# Mutating an antibody Fv against a desulfoferrodoxin domain protein

The target is the desulfoferrodoxin ferrous iron-binding domain-containing protein of Methermicoccus shengliensis.

Target sequence: MVDAVLKKVNRPTGELNDFQKKHIPVIDAPERVRADEAFEVSVTVGEWVKHPNELGHFIEWIELYCGDVLLTRADLGPVLADPKVVFRIRLDESGTLRAVAKCNLHGVWESTKEIAVE

Starting Fv, numbered sequentially along each chain: VH: QVQLQQSGAELVKPGASVKISCKASGVSITDSVINWVKQRPGKGLEWIGQILAKKDLKNYNGKFKGKATLTADKSSSTAYMQLSSLSSEDSAVYFCARSYYSDDYTYLDYWGQGTSVTVSS VL: DIQMTQTTSSLSASLGDRVTISCRASQDIDKFLNWYQQKPDGTVKLLIYYTDKLQSGVPSRFSGSGSGTDYSLTISNLEQEDIATYFCQQQKKSPYTFGGGTKLEIK

Here is the predicted structure of the unmutated complex.
Amino acid sequence: MVDAVLKKVNRPTGELNDFQKKHIPVIDAPERVRADEAFEVSVTVGEWVKHPNELGHFIEWIELYCGDVLLTRADLGPVLADPKVVFRIRLDESGTLRAVAKCNLHGVWESTKEIAVE
Amino acid sequence: QVQLQQSGAELVKPGASVKISCKASGVSITDSVINWVKQRPGKGLEWIGQILAKKDLKNYNGKFKGKATLTADKSSSTAYMQLSSLSSEDSAVYFCARSYYSDDYTYLDYWGQGTSVTVSS
Amino acid sequence: DIQMTQTTSSLSASLGDRVTISCRASQDIDKFLNWYQQKPDGTVKLLIYYTDKLQSGVPSRFSGSGSGTDYSLTISNLEQEDIATYFCQQQKKSPYTFGGGTKLEIK
Repeated sequence: MVDAVLKKVNRPTGELNDFQKKHIPVIDAPERVRADEAFEVSVTVGEWVKHPNELGHFIEWIELYCGDVLLTRADLGPVLADPKVVFRIRLDESGTLRAVAKCNLHGVWESTKEIAVE
Repeated sequence: QVQLQQSGAELVKPGASVKISCKASGVSITDSVINWVKQRPGKGLEWIGQILAKKDLKNYNGKFKGKATLTADKSSSTAYMQLSSLSSEDSAVYFCARSYYSDDYTYLDYWGQGTSVTVSS
Repeated sequence: DIQMTQTTSSLSASLGDRVTISCRASQDIDKFLNWYQQKPDGTVKLLIYYTDKLQSGVPSRFSGSGSGTDYSLTISNLEQEDIATYFCQQQKKSPYTFGGGTKLEIK
């Protein structure tokens, strides 16, 4: 189990167990935005089941993509930085927001949310 | 087999500094979190802080900020704690201990033997 | 900071007895509570983690229980080797504080 988790980007679907719930990033963003108008996207790891936040067990970073394009990244220090980040971005075309986060012990986790640009 | 070997007892004067070592064998300290704990005679244990050598990250108990400085030397697999501006309240036994991390659980699984520091005029 | 209190600092019991050592947290620690044993020679080892999980190699006569703010360590069928001081530690939130310890002596 642990080795497999480290060898891939984890994208669980359906009914999640607690291990998956504490790792999967949760995207909070508008369903629709205007082209080139700034808006906020928040990404939280541990929204449903809290993830540890200790020197040796924590969320190292959160990235936000649209499609294959990296928009922004936050590097998180352990203990003092909770794994919730608010990004302010703009988009010029509809696409798939992808939030990607890394746990230093349990690998990389991804979720997606569709967003329409008008 | 994991072992943490600490440096020997120290007799020091007030106002001086002392540096205590904690050498790991059976594992490299590079990927380990090493904690430091104070025990005064007849008193309980006080958590001082911890260091992750791999990333040079430290987390201190605020009570010990400015008193204790944690460092590590990855090549010798040794963690250090320096105590500054020593006073009689710093006379104690100091332990190093390794954090073990499971999925949801963290605990100190291996402890050093302790280092006695005596501050006297 | 979370304060950990062991109100009993010293405890005497007879061989074969069942003893219980209490530990109270100043706020809810969600069972993130560990127990350590310090032998008279000063050596320290982990007994129990996450309230009730027994560390490998620790005799089954040791057990733990509790939730919220109230926790306990129980030693059944007390043996001579159990002479030690017992410390609880919370691992919920930094700084990871210890209780004051309970020294166990055999009558």

Every structure described here, and every gain, loss or lack of change, is computed rather than measured.

## Light D30->Y + light K92->Y + light K93->R

This candidate is favored by the calculation over the starting design. None of the original residues holds a lasting contact with the target. Now light Y30 in CDR-L1 rests against target K50, light Y92 in CDR-L3 grazes the same lysine, and light R93 forms a salt bridge with target D82. An aromatic ring suits the long hydrocarbon stem of lysine, and arginine offers a broad charged group to a carboxylate.

Elsewhere, light F32 settles against target K50 and P52, and heavy T106 against target E54. Heavy K55 loses its salt bridge to target E60, heavy L57 leaves target P78, and heavy Y101 loses a hydrogen bond to the backbone of target G56. The light chain's gains seem to outweigh these losses, though this comparison cannot apportion the credit. All three mutations are carried forward.

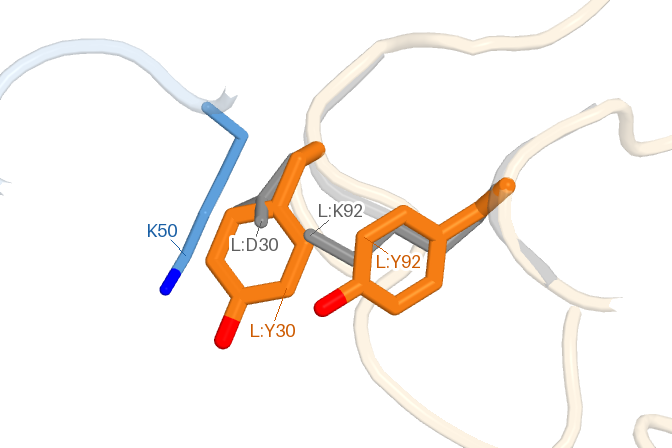
Light D30->Y + light K92->Y near target K50, with the old binder laid onto the new pose; old side chains are gray, new ones orange and target residues blue. Only one of the repeated predictions is pictured each time, with dashes for its possible hydrogen bonds; some don't hold up in repeat predictions, and the text doesn't count them.

## Heavy D103->G + light Y30->K + light Q91->S

The predicted effect is strongly negative, and the model cannot place this candidate reliably. In the best design so far, heavy D103 in CDR-H3 lightly brushes target K22, H57 and H106, light Y30 meets target K50, and light Q91 lies against target E54. Glycine and serine leave less side chain to make contact, while the new lysine may repel target K50. Any of these could be responsible, and none is kept.

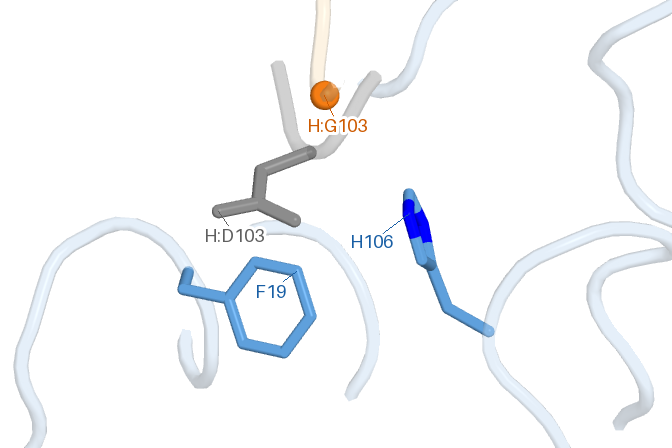
Heavy D103->G, shown with target F19 and H106.

## Light Y96->N

This mutation is predicted to destabilize the complex severely, leaving no dependable binding geometry. Light Y96 in CDR-L3 presses against target E54. Asparagine is polar but much shorter, so it probably cannot replace the ring's surface. Tyrosine stays.

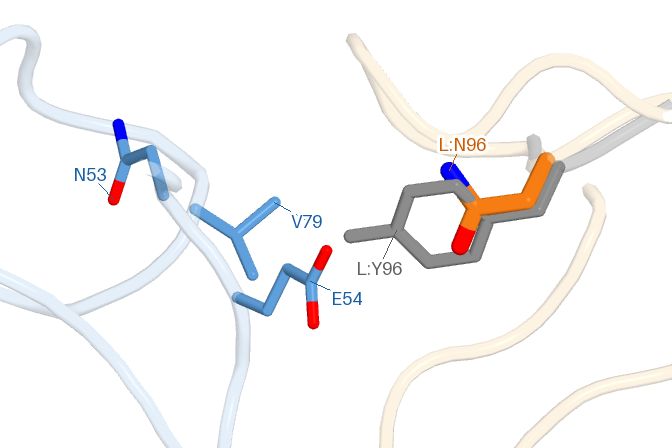
Light Y96->N, shown with target N53, E54 and V79.

## Heavy V33->W

By the model, this candidate is far less likely to bind, and its position on the target is uncertain. Heavy V33 in CDR-H1 makes only glancing contact with target L55 and G56. A light contact need not mean spare room: the bulky indole plausibly crowds this target loop. Valine is retained.

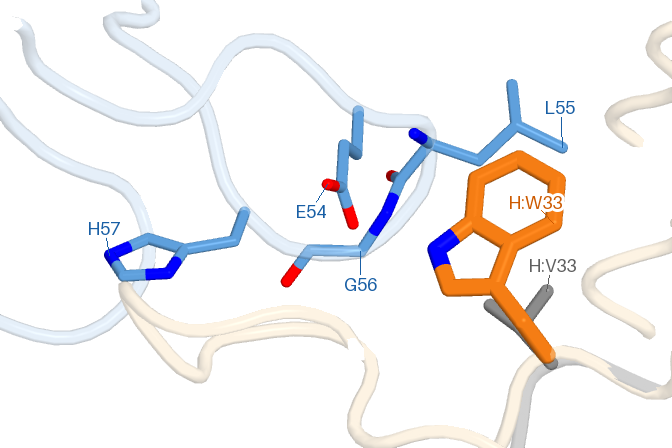
Heavy V33->W, with the variant laid onto the earlier design's pose beside target E54, L55, G56 and H57.

## Light Y30->D

Restoring the original aspartate is disfavored by the calculation. Where light Y30 lies along target K50, the aspartate makes no persistent contact, despite its opposite charge. Light F32 also loses target P52, light R93 its salt bridge to target D82, and heavy N59 its contact with target L55.

Closer contact between light Y92 and target K50, and a restored hydrogen bond from heavy Y101 to the target G56 backbone, do not compensate. This isolated reversal suggests that light Y30 contributes to the first candidate's gain, and the tyrosine is kept.

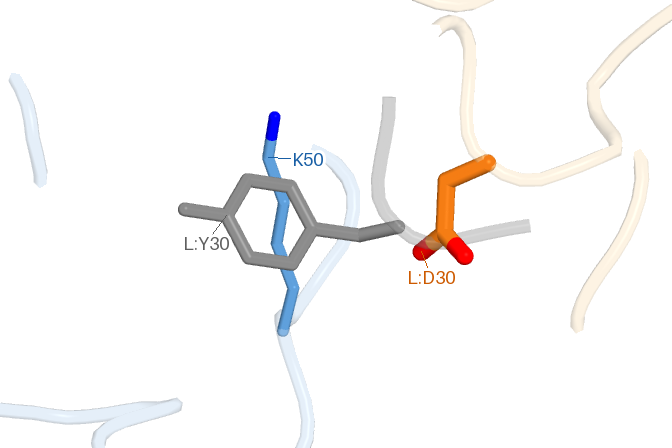
Light Y30->D, shown with target K50.

## Heavy N59->D + light F32->L + light R93->D

The calculation heavily disfavors this set and finds no trustworthy arrangement for it. Beforehand, heavy N59 in CDR-H2 touches target L55, light F32 covers target K50 and P52, and light R93 pairs with target D82. The mutations put a charge beside a leucine, remove a flat ring and set one carboxylate opposite another. Each is a plausible liability, but their effects cannot be separated. All are discarded.

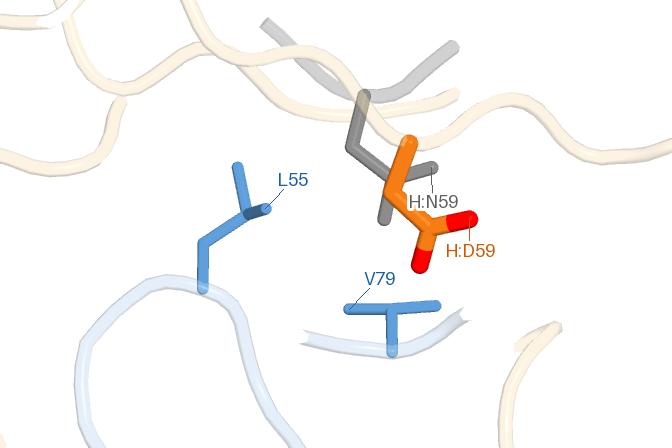
Heavy N59->D, shown with target L55 and V79.

## Heavy Y101->Q + light Y30->D + light Q91->K

A large destabilization is predicted, with no well-defined complex. Heavy Y101 in CDR-H3 spans target E54, G56, H57 and L105, a surface that a slender glutamine may cover poorly. Light Y30 again loses the ring that meets target K50. Lysine in place of light Q91 could in principle pair with the neighboring target E54, but any such benefit fails to rescue the set, which is dropped.

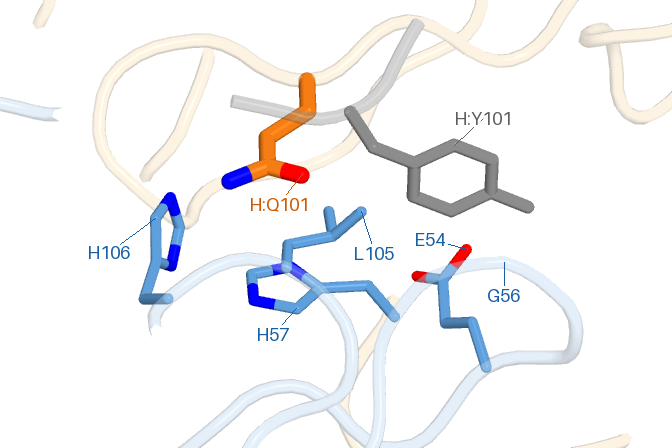
Heavy Y101->Q, shown with target E54, G56, H57, L105 and H106.

## Heavy Q50->W

The predicted effect is sharply negative, and the model settles on no convincing placement. Heavy Q50 in CDR-H2 sits against target L55. Tryptophan might seem a good partner for leucine, but as at heavy position 33, the space probably cannot take so large a ring. Glutamine remains.

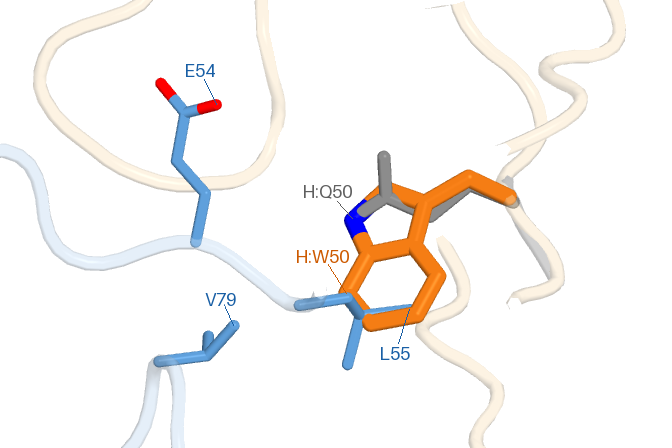
Heavy Q50->W, with the variant laid onto the earlier design's pose beside target E54, L55 and V79.

## Light Y30->G

Glycine makes the Fv much less likely to bind, by the model, which can no longer position it with confidence. The mutation removes the side chain that meets target K50 and may also loosen CDR-L1. It introduces no charge, so the missing ring is a likely cause shared with the aspartate result. It is not adopted.

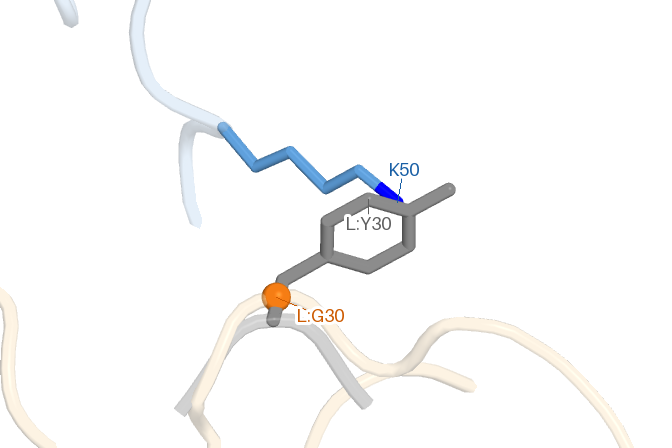
Light Y30->G, shown with target K50.

## Light Y30->F

The predicted effect is essentially neutral. Phenylalanine lies against target K50 just as tyrosine does, suggesting that the ring matters and the hydroxyl adds little. With no clear gain, the best design so far keeps light Y30.

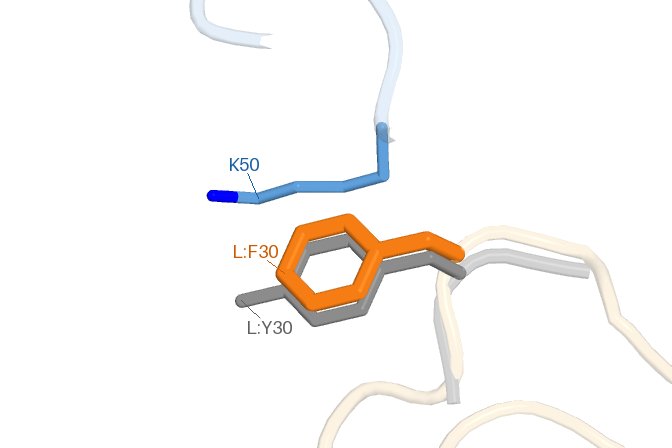
Light Y30->F, shown with target K50.

## Heavy L57->F + heavy Y101->H + heavy T106->F

Together these mutations are predicted to destabilize the complex. In CDR-H2, heavy L57 only skims target L55, whereas phenylalanine contacts both target L55 and P78. In CDR-H3, however, heavy H101 retains only target G56, giving up the tyrosine's contacts with target E54, H57 and L105.

Heavy F106 still touches target E54 but cannot make threonine's hydrogen bond to it, and light Q91 loses contact with that glutamate too. The losses around target E54 probably outweigh the gain in CDR-H2, although no mutation is tested alone here. None is carried forward.

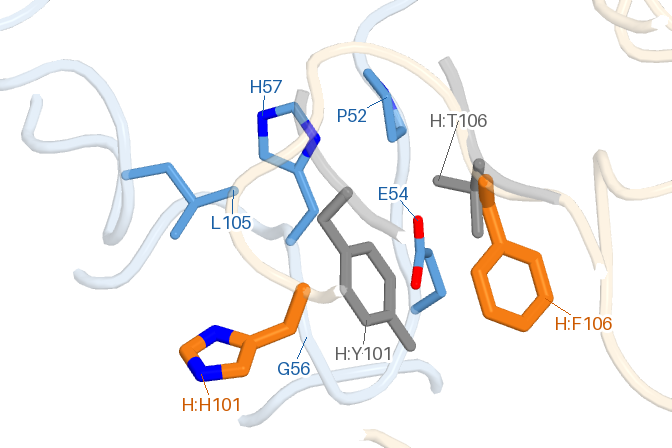
Heavy Y101->H + heavy T106->F, shown with target P52, E54, G56, H57 and L105.

## Heavy Y105->G

This candidate is more likely to bind, by the model. Neither tyrosine nor glycine at this CDR-H3 position has a sustained contact with the target, so the effect appears indirect. Heavy Y101 regains its hydrogen bond to the target G56 backbone, and heavy D103 gains a backbone hydrogen bond with target K22 and a hydrogen bond to target H106. Heavy D104 loses its close packing with target K22.

Glycine permits backbone angles that other residues resist, and may let the loop present its neighbors better. Heavy G105 joins the best design so far.

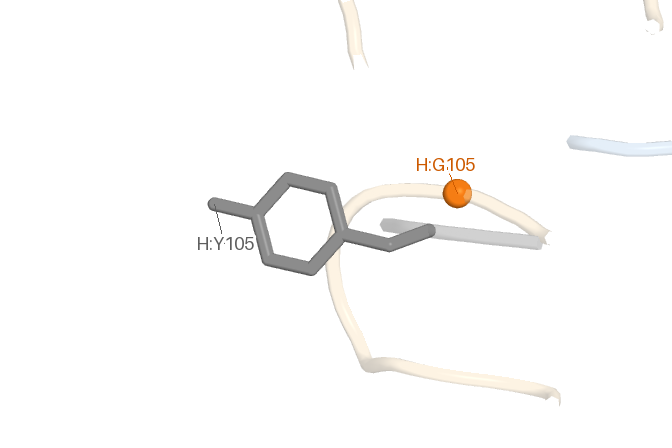
Heavy Y105->G, with no target residue close enough to be drawn.

## Light Y30->D alongside heavy G105

In this background the aspartate is strongly disfavored by the calculation, and no reliable complex emerges. The mutation again removes the ring beside target K50, and the altered CDR-H3 does not make up for it. The contacts do not explain why the penalty is larger this time. Light Y30 stays.

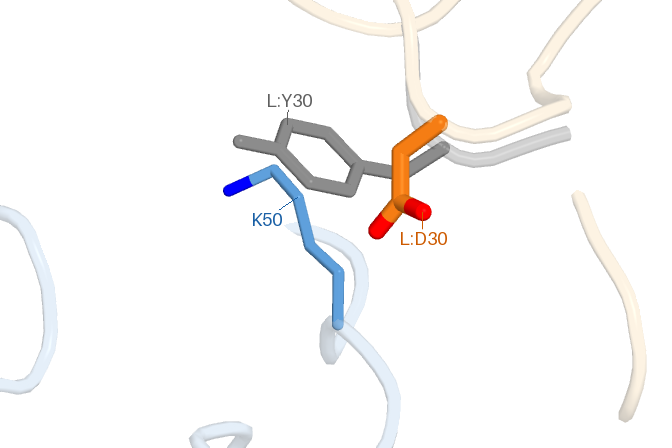
Light Y30->D, shown with target K50.

## Light Y92->H

The calculation sees little difference. Light Y92 has only a marginal contact with target K50, and histidine has no consistent contact at all. This CDR-L3 position therefore seems to contribute little directly. Tyrosine is left in place.

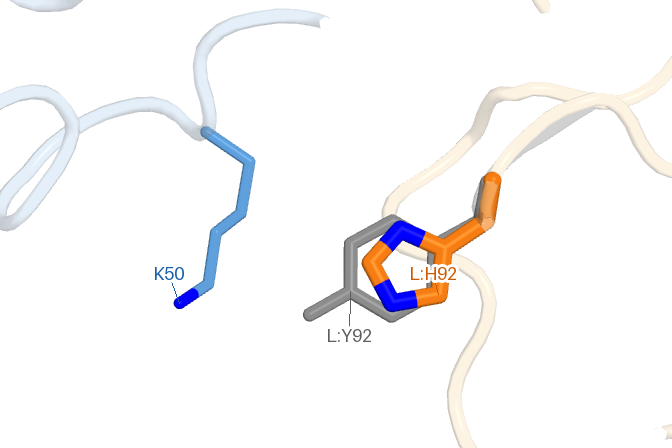
Light Y92->H, shown with target K50.

## Heavy T106->S

Serine is predicted to stabilize the complex. Heavy T106 in CDR-H3 both hydrogen-bonds to target E54 and nestles against it, while serine keeps only the hydrogen bond. Heavy D104 gains a salt bridge with target K22, and heavy N59 loses contact with target L55.

The hydroxyl appears to be the useful part, consistent with the disfavored candidate that carries phenylalanine here. Removing threonine's methyl group may give the loop room to adjust. The mutation is kept.

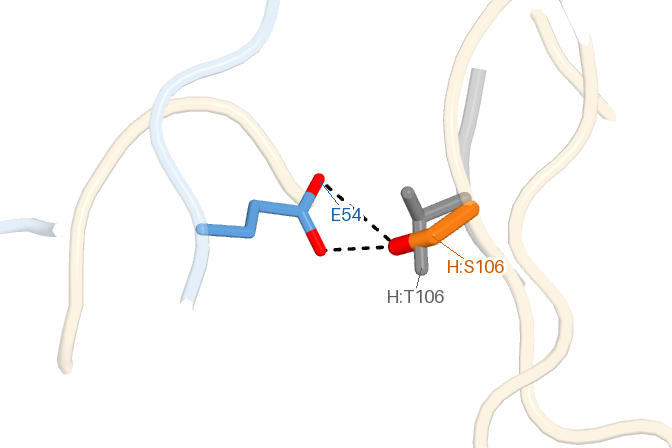
Heavy T106->S, shown with target E54.

## The resulting design

The best design overall carries heavy Y105->G + heavy T106->S + light D30->Y + light K92->Y + light K93->R. The calculation favors it over the start by a wide margin, although confidence in its predicted interface is only moderate.

Final sequence: VH: QVQLQQSGAELVKPGASVKISCKASGVSITDSVINWVKQRPGKGLEWIGQILAKKDLKNYNGKFKGKATLTADKSSSTAYMQLSSLSSEDSAVYFCARSYYSDDGSYLDYWGQGTSVTVSS VL: DIQMTQTTSSLSASLGDRVTISCRASQDIYKFLNWYQQKPDGTVKLLIYYTDKLQSGVPSRFSGSGSGTDYSLTISNLEQEDIATYFCQQQYRSPYTFGGGTKLEIK

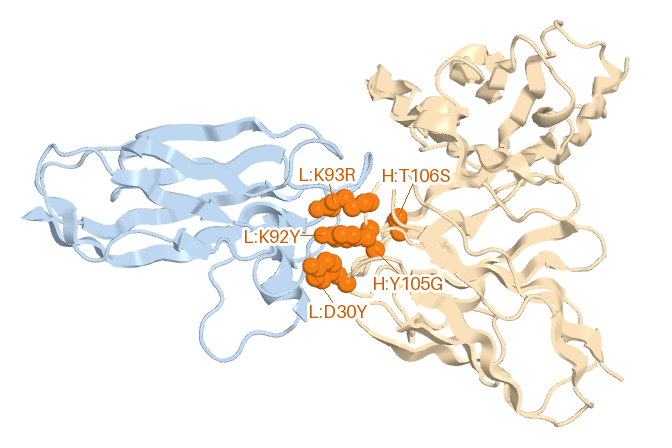
The whole final complex, with the target pale blue, the binder pale orange and the side chains that differ from the start as orange spheres.

## What this target wants from a binder

The modelled interface centers on the target loop from K50 to H57. At one end, the predictions favor aromatic rings: tyrosine or phenylalanine at light 30 against target K50, with light F32 covering target K50 and P52. Nearby, light R93 supplies a positive charge for target D82, while light 92 accepts tyrosine or histidine.

Around target E54, the predictions favor a small hydroxyl side chain at heavy 106 and retention of light Y96. Heavy Y101 covers target E54, G56 and H57, though its replacements appear only in combination with other mutations. Target L55 is met by the moderately sized heavy V33, Q50 and L57. Glycine at heavy 105 seems to help its neighbors, with heavy D103 engaging target F19, K22 and H106, and heavy D104 pairing with target K22.

The predictions argue against tryptophan at heavy 33 or 50, aspartate or glycine at light 30, and asparagine at light 96. More tentatively, they discourage an acid facing target D82 or the loss of the hydrogen bond to target E54.